# Designing a minibinder for dynein regulation protein LC7

The target is dynein regulation protein LC7 from Chloroflexota.

Target sequence: METVLQRLTDLDEIYNAILVGKDGLIVAGIQHSDDEEVVGAMAAAAFGSITSFTAQMNNDETRHVIVETKNGTVQMEEAGDLILVVVTRGTGNLGRVRLEMKKACRQLAQLVPSY

Starting binder: NDDGDPEAKVYNMLIPVEKGSGTLPIPFSPRFGRPTPKSMRKARKAAYAKAQEVVQELYGDGLTPEQRRRMVDDLSEFLVLVTVIVAAVDRMMN

Computed backbone of the complex, before any changes:
């Protein structure tokens, strides 16, 4: 799991990558900080709320959420039963970031058993 | 009235709502520096107001009161959580 996250952070655009359970507990991370724990827990809850919202729109394919800020993005994507959270520097090259996140999520979903 | 909170980051949210239909941009720029009881109350109020606006824009009068309440509550919760996330990420990067 950490090898996949490290590969993501090798891209210059990606500041941090965090893998979190839907219960809010971090499964894997790069920086191992208290702020990382806050981001992970809040992202798990936020992803649940927005997927509930979009499910009411007859959209069962909403698996990726982008929050664009002045200085970068926070992106969330479903990886099996887990959630991958990526923080970027700036808003450039978002297409590549999304492609690499999708690839990483497929790899992470294969590494974690699902029921 | 400026309540003295640190400068909040301006941000937009893009939510891919279905394959092939594009994204749902939700502009939301609350002034939020750190989570205190006061700043959280302000963030919740702003998030609820924005959620009502978005749901009204998307559906008009096409929802039952129950459907509207659930959609507004879900989106409002998301917006509050994102506000906290952005503040935490700003601390991590600085």
């Amino acid at each position: 799991m950490e090898t996949v996250l490290q590969r993501l952070t090798d891209l210059d655009e990606i500041y941090n990558a965090i893998l979190v359970g839907k219960d809010g507990l971090i499964v894997a991370g790069i920086q191992h900080s208290d702020d990382e724990e806050v981001v992970g827990a809040m992202a798990a809850a936020a992803f649940g709320s927005i997927t509930s919202f979009t499910a009411q729109m007859n959209n069962d394919e909403t698996r990726h959420v982008i929050v664009e800020t002045k200085n970068g993005t926070v992106q969330m994507e479903e990886a099996g039963d887990l959630i991958l959270v990526v923080v970027t520097r700036g808003t450039g090259n978002l297409g590549r970031v999304r492609l690499e996140m999708k690839k990483a999520c497929r790899q992470l979903a294969q590494l974690v058993p699902s029921y | 009235n400026d309540d003295g909170d640190p400068e909040a980051k301006v941000y937009n949210m893009l939510i891919p709502v279905e394959k092939g239909s594009g994204t749902l941009p939700i502009p939301f720029s609350p002034r939020f520096g750190r989570p205190t009881p006061k700043s959280m109350r302000k963030a919740r109020k702003a998030a609820y107001a924005k959620a009502q606006e978005v749901v009204q824009e998307l559906y008009g009068d096409g929802l039952t009161p129950e459907q509207r309440r659930r959609m507004v509550d879900d989106l409002s919760e998301f917006l509050v959580l994102v506000t906290v996330i952005v503040a935490a990420v700003d601390r991590m990067m600085n």

All structures and binding effects here are computed rather than measured, and may be mistaken.

## L58N + A88F

L58N + A88F leaves computed binding about level. The binder's L58 only grazes the target, and asparagine makes no lasting contact. F88 keeps alanine's contact with target V38 and reaches D35, but an aromatic ring is probably a poor partner for that carboxylate.

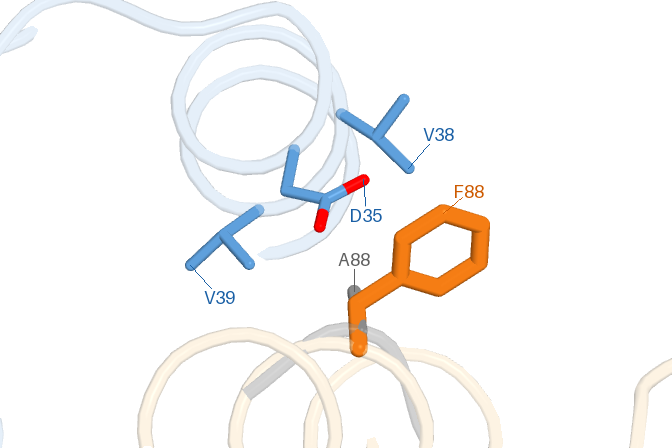
A88F near target D35, V38 and V39, with the old side chain gray, the new one orange and target residues blue. Dashes in these pictures mark polar contacts in a single prediction; the description keeps to bonds found in a majority of the models.

## K9N + I85F

With K9N + I85F, predicted binding hardly moves. Binder position 9 lies in a loop at the fringe. I85 sits against target M42, A43 and V74, and phenylalanine adds A46 and M76, so this hydrophobic pocket appears to have room for a ring.

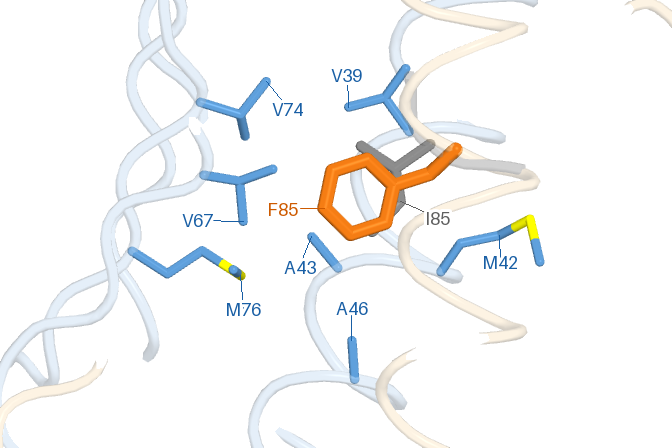
I85F among target M42, A43, A46, V74 and M76.

## Y59W + F78L

Computed binding goes down with Y59W + F78L. W59 leans on target F53 and M57, where tyrosine only brushed the surface. L78 keeps target A46 and I50 but loses V65, and the binder's E77 lets go of S49. The ring may be needed to span the target's helix and strand, though either replacement could be responsible.

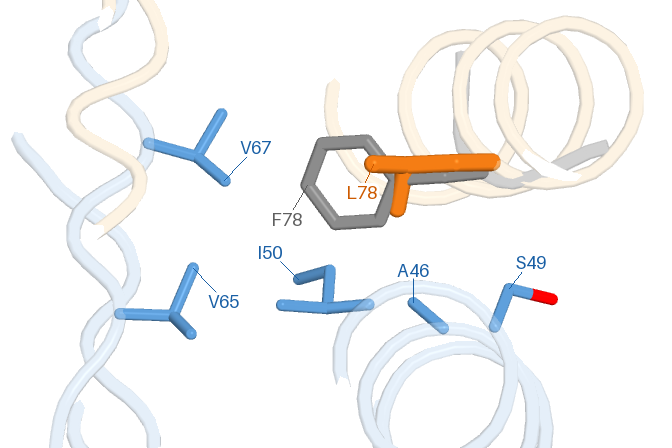
F78L beside target A46, I50 and V65.

## P27D + Q67E

P27D + Q67E makes little difference to the prediction. Binder position 27 has no stable contact, and 67 only skims target Q56 before and after, so the new charges have little to act on.

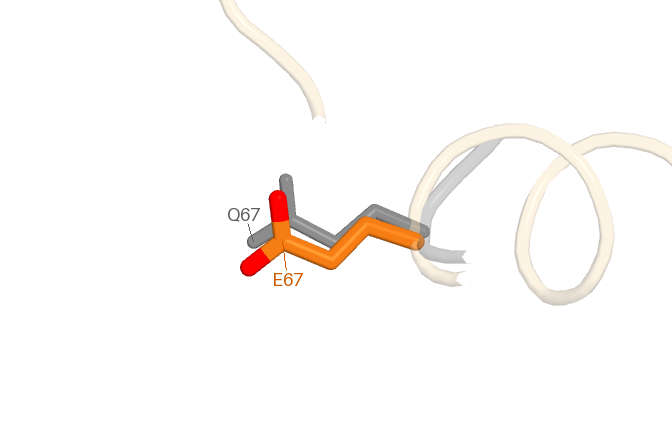
Q67E, with no target residue near enough to draw.

## D74S + A88K

D74S + A88K is computed to be favorable and becomes the best design so far. Like aspartate, S74 hydrogen-bonds to target S52 and Q56 and touches F53. K88 extends from target V38 to V39 and forms a salt bridge with D35, which the binder's R91 gives up. Lysine plausibly suits this spot, with carbons for the valines and a charge for the aspartate, but its effect cannot be separated from serine's.

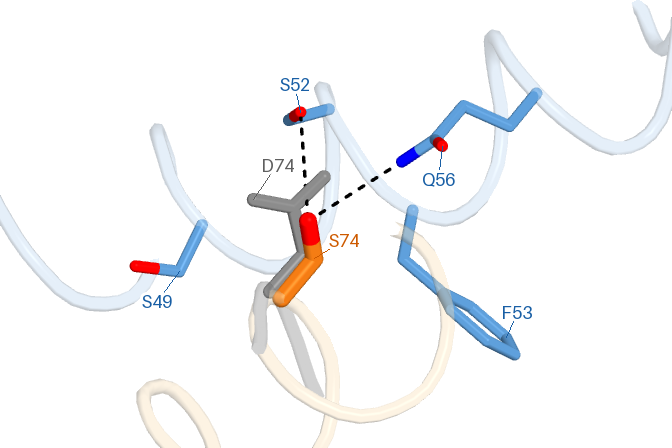
D74S with target S49, S52, F53 and Q56.

## N12Y + Y59M

The model sees no real change from N12Y + Y59M. Binder Y12 rests against target E68 but loses asparagine's hydrogen bonds to it, while M59 has no lasting contact. New contacts from binder Y11 to target V67 and from L58 to F53 may compensate. D74S + A88K remains the base.

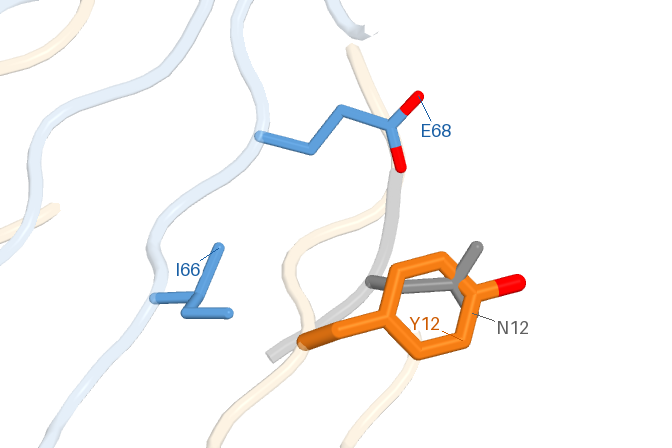
N12Y beside target I66 and E68.

## L81D + M93I

By the model, L81D + M93I is less likely to bind. D81 puts a carboxylate on leucine's patch, target A45 and A46, and also meets M42. Covering a charge with these nonpolar residues is probably costly. Near the binder's end, I93 keeps target Y15 but trades R89 for N71, which may also contribute.

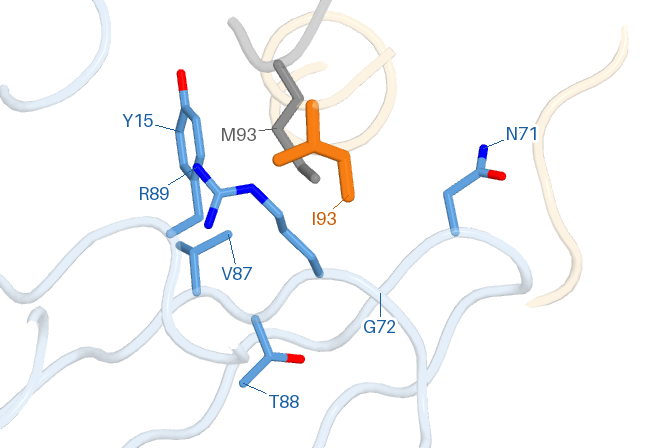
M93I near target Y15, N71 and R89.

## M71I + E77Q

M71I + E77Q lowers computed binding. I71 still meets target F53 and Q56, but Q77 loses glutamate's hydrogen bond to target S49, and binder S74 loses its bond to Q56. Weaker polar anchoring along this helix is a reasonable explanation, with neither replacement singled out.

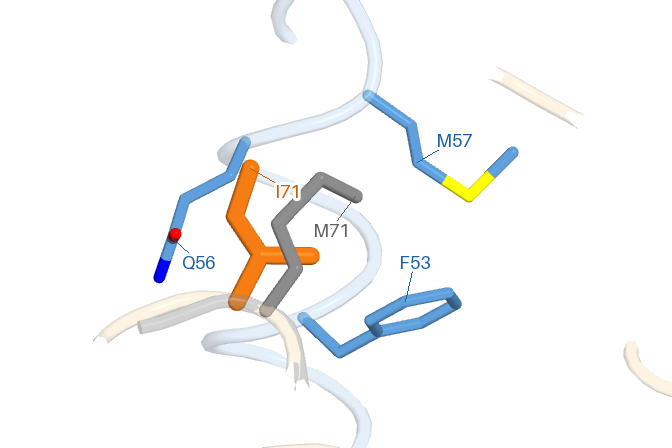
M71I against target F53, Q56 and M57.

## K19M

Computed binding goes up with K19M, which is carried forward. On the binder's first strand, lysine lies against target D60, whereas methionine settles against T54 and M57. Binder G20 gains a backbone hydrogen bond to D60, L14 pairs with the backbone of target E68, and I15 meets V67. A flexible, nonpolar side chain here seems to help seat the whole strand.

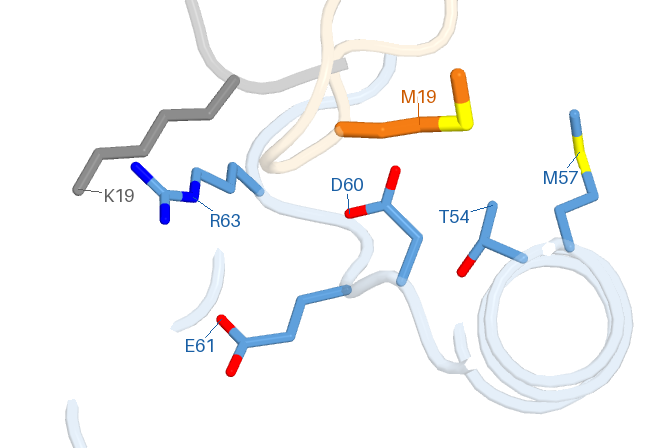
K19M near target T54, M57, D60 and E61, with the old binder laid onto the new pose.

## F78L + L81E

F78L + L81E is computed to be unfavorable. Binder L78 again loses target V65. E81 hydrogen-bonds to target S49 and the backbone of A46, but these bonds may not repay the cost of stripping water from a charge beside M42 and A45.

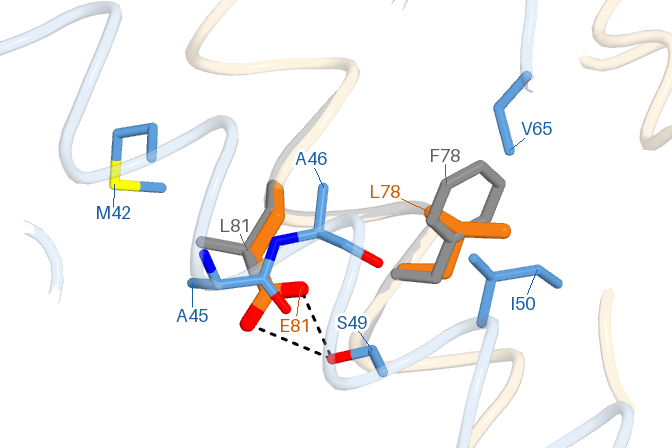
L81E and F78L with target M42, A45, A46, S49, I50 and V65.

## M71L

Predicted binding holds steady with M71L, so the binder keeps methionine. Leucine preserves the contacts with target F53 and Q56 and adds M57, suggesting that either hydrophobic side chain covers this patch adequately.

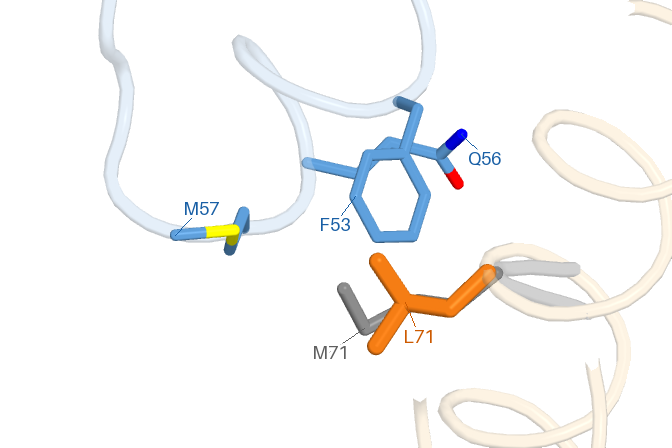
M71L against target F53, Q56 and M57.

## V82W + M92N

V82W + M92N sends computed binding sharply down. Binder V82 touches target V67, while tryptophan also reaches V65, V74 and M76, possibly crowding the core. N92 stays beside target D35 but loses methionine's contact with E36 and its backbone hydrogen bond to Y15. Either change could be costly.

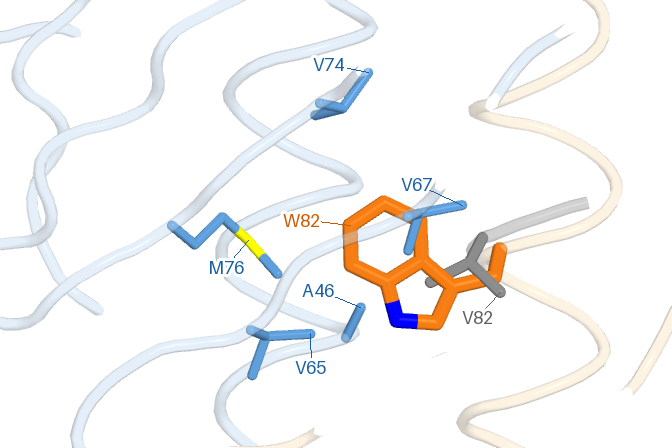
V82W among target A46, V65, V67, V74 and M76.

## L75P + L81Y

The model finds L75P + L81Y far less likely to bind. It cannot place this binder reliably, so the new contacts are unknown. Proline may distort the binder helix where L75 meets target F53, and tyrosine may be too bulky over A45 and A46.

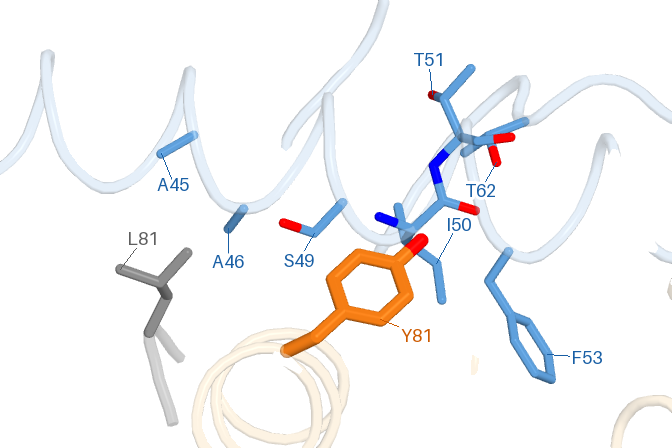
L81Y near target A45, A46 and S49, with the variant laid onto the earlier design's pose.

## I15E + M19W

Computed binding falls steeply with I15E + M19W. The pose shifts: binder E15 leaves target V67 and only grazes R63 and R98, while W19 abandons T54 and M57 for R98. Backbone pairing with target I66 and E68 disappears. A charge at a hydrophobic position, an oversized ring, or both may unseat the strand.

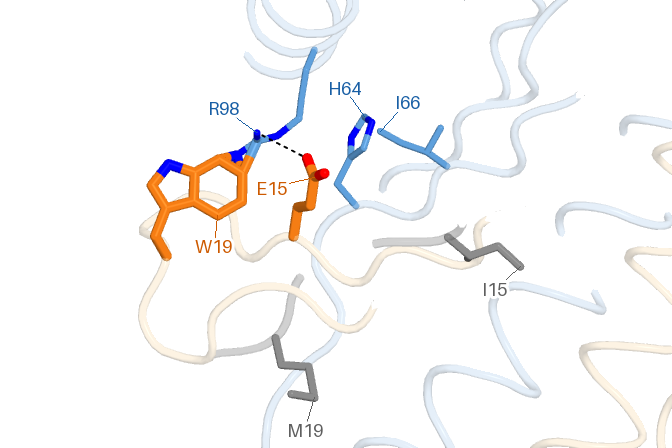
M19W and I15E with target H64, I66 and R98, the old binder laid onto the new pose.

## F78L + I85L

F78L + I85L is computed to be strongly unfavorable. Binder L78 now meets target S49 and I50, losing A46 and V65. L85 keeps M42 and A43 but trades V74 for V39, and binder V89 loses target V87. The binder helix appears to lose its hold on the target's sheet.

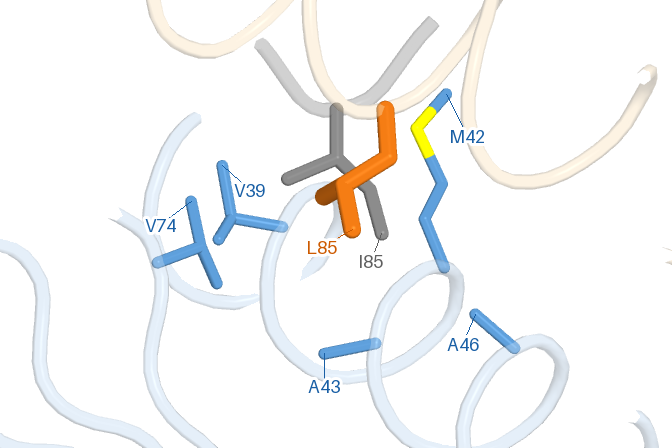
I85L among target V39, M42, A43, A46 and V74.

## L14K + P16K

L14K + P16K raises computed binding and is kept. Binder K14 retains the backbone pairing with target E68, and K16 both pairs with and lies against I66, as proline did. The only gain is a distant hydrogen bond from binder D90 to target N71, so contacts explain little. Lysine may complement the acidic E68, and removing proline may favor a regular strand.

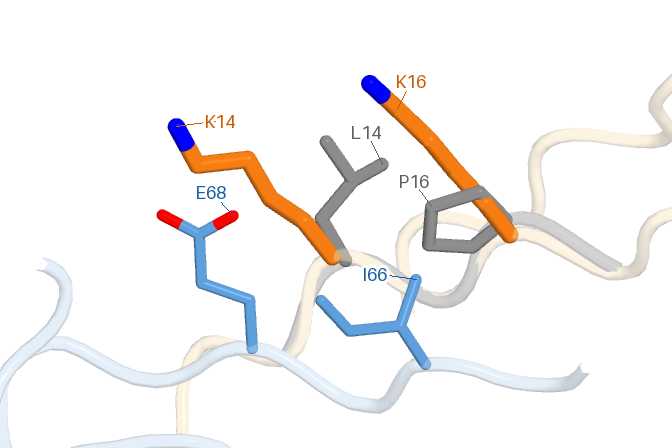
P16K and L14K beside target I66 and E68.

## What the predictions favor

The best design overall carries L14K + P16K + K19M + D74S + A88K. Its predicted binding is far better than the start's, and its interface is modelled with confidence.

Final binder: NDDGDPEAKVYNMKIKVEMGSGTLPIPFSPRFGRPTPKSMRKARKAAYAKAQEVVQELYGDGLTPEQRRRMVDSLSEFLVLVTVIVAKVDRMMN

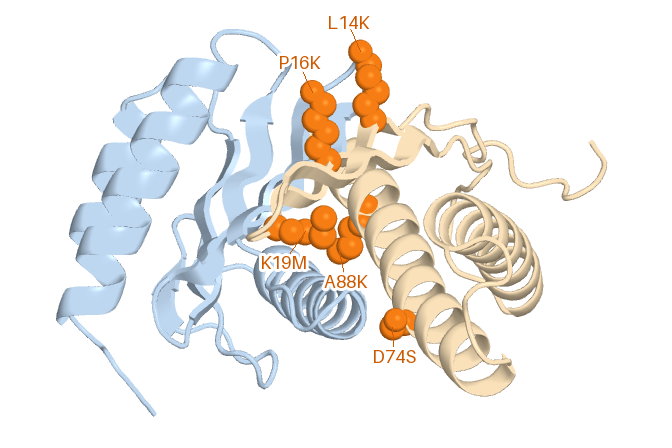
The final complex, with the target pale blue, the binder pale orange and side chains that differ from the start as orange spheres.

The predictions favor a binder strand that pairs with the target's sheet edge from R63 to E68. It works best with hydrophobic I15 toward target V67, lysines at 14 and 16, and methionine at 19 against target T54 and M57, the only gain traced to a single replacement.

Alongside it, the binder helix needs a nonpolar face: methionine or leucine at 71 and leucine at 75 on target F53, phenylalanine at 78 reaching V65, leucine at 81 over A45 and A46, small V82 on V67, and isoleucine or phenylalanine at 85 reaching V74. Polar binder residues line the rim, with S74 bonding to target Q56, E77 to S49 and K88 to D35. M92 and M93 anchor the end near target Y15.

The predictions argue against acidic residues at binder positions 15 and 81, proline at 75, large aromatics at 19, 81 and 82, and leucine at 78 or 85. Each appears only alongside another replacement, so these warnings are inferences, firmest for F78L, which accompanies lower computed binding with every partner tried.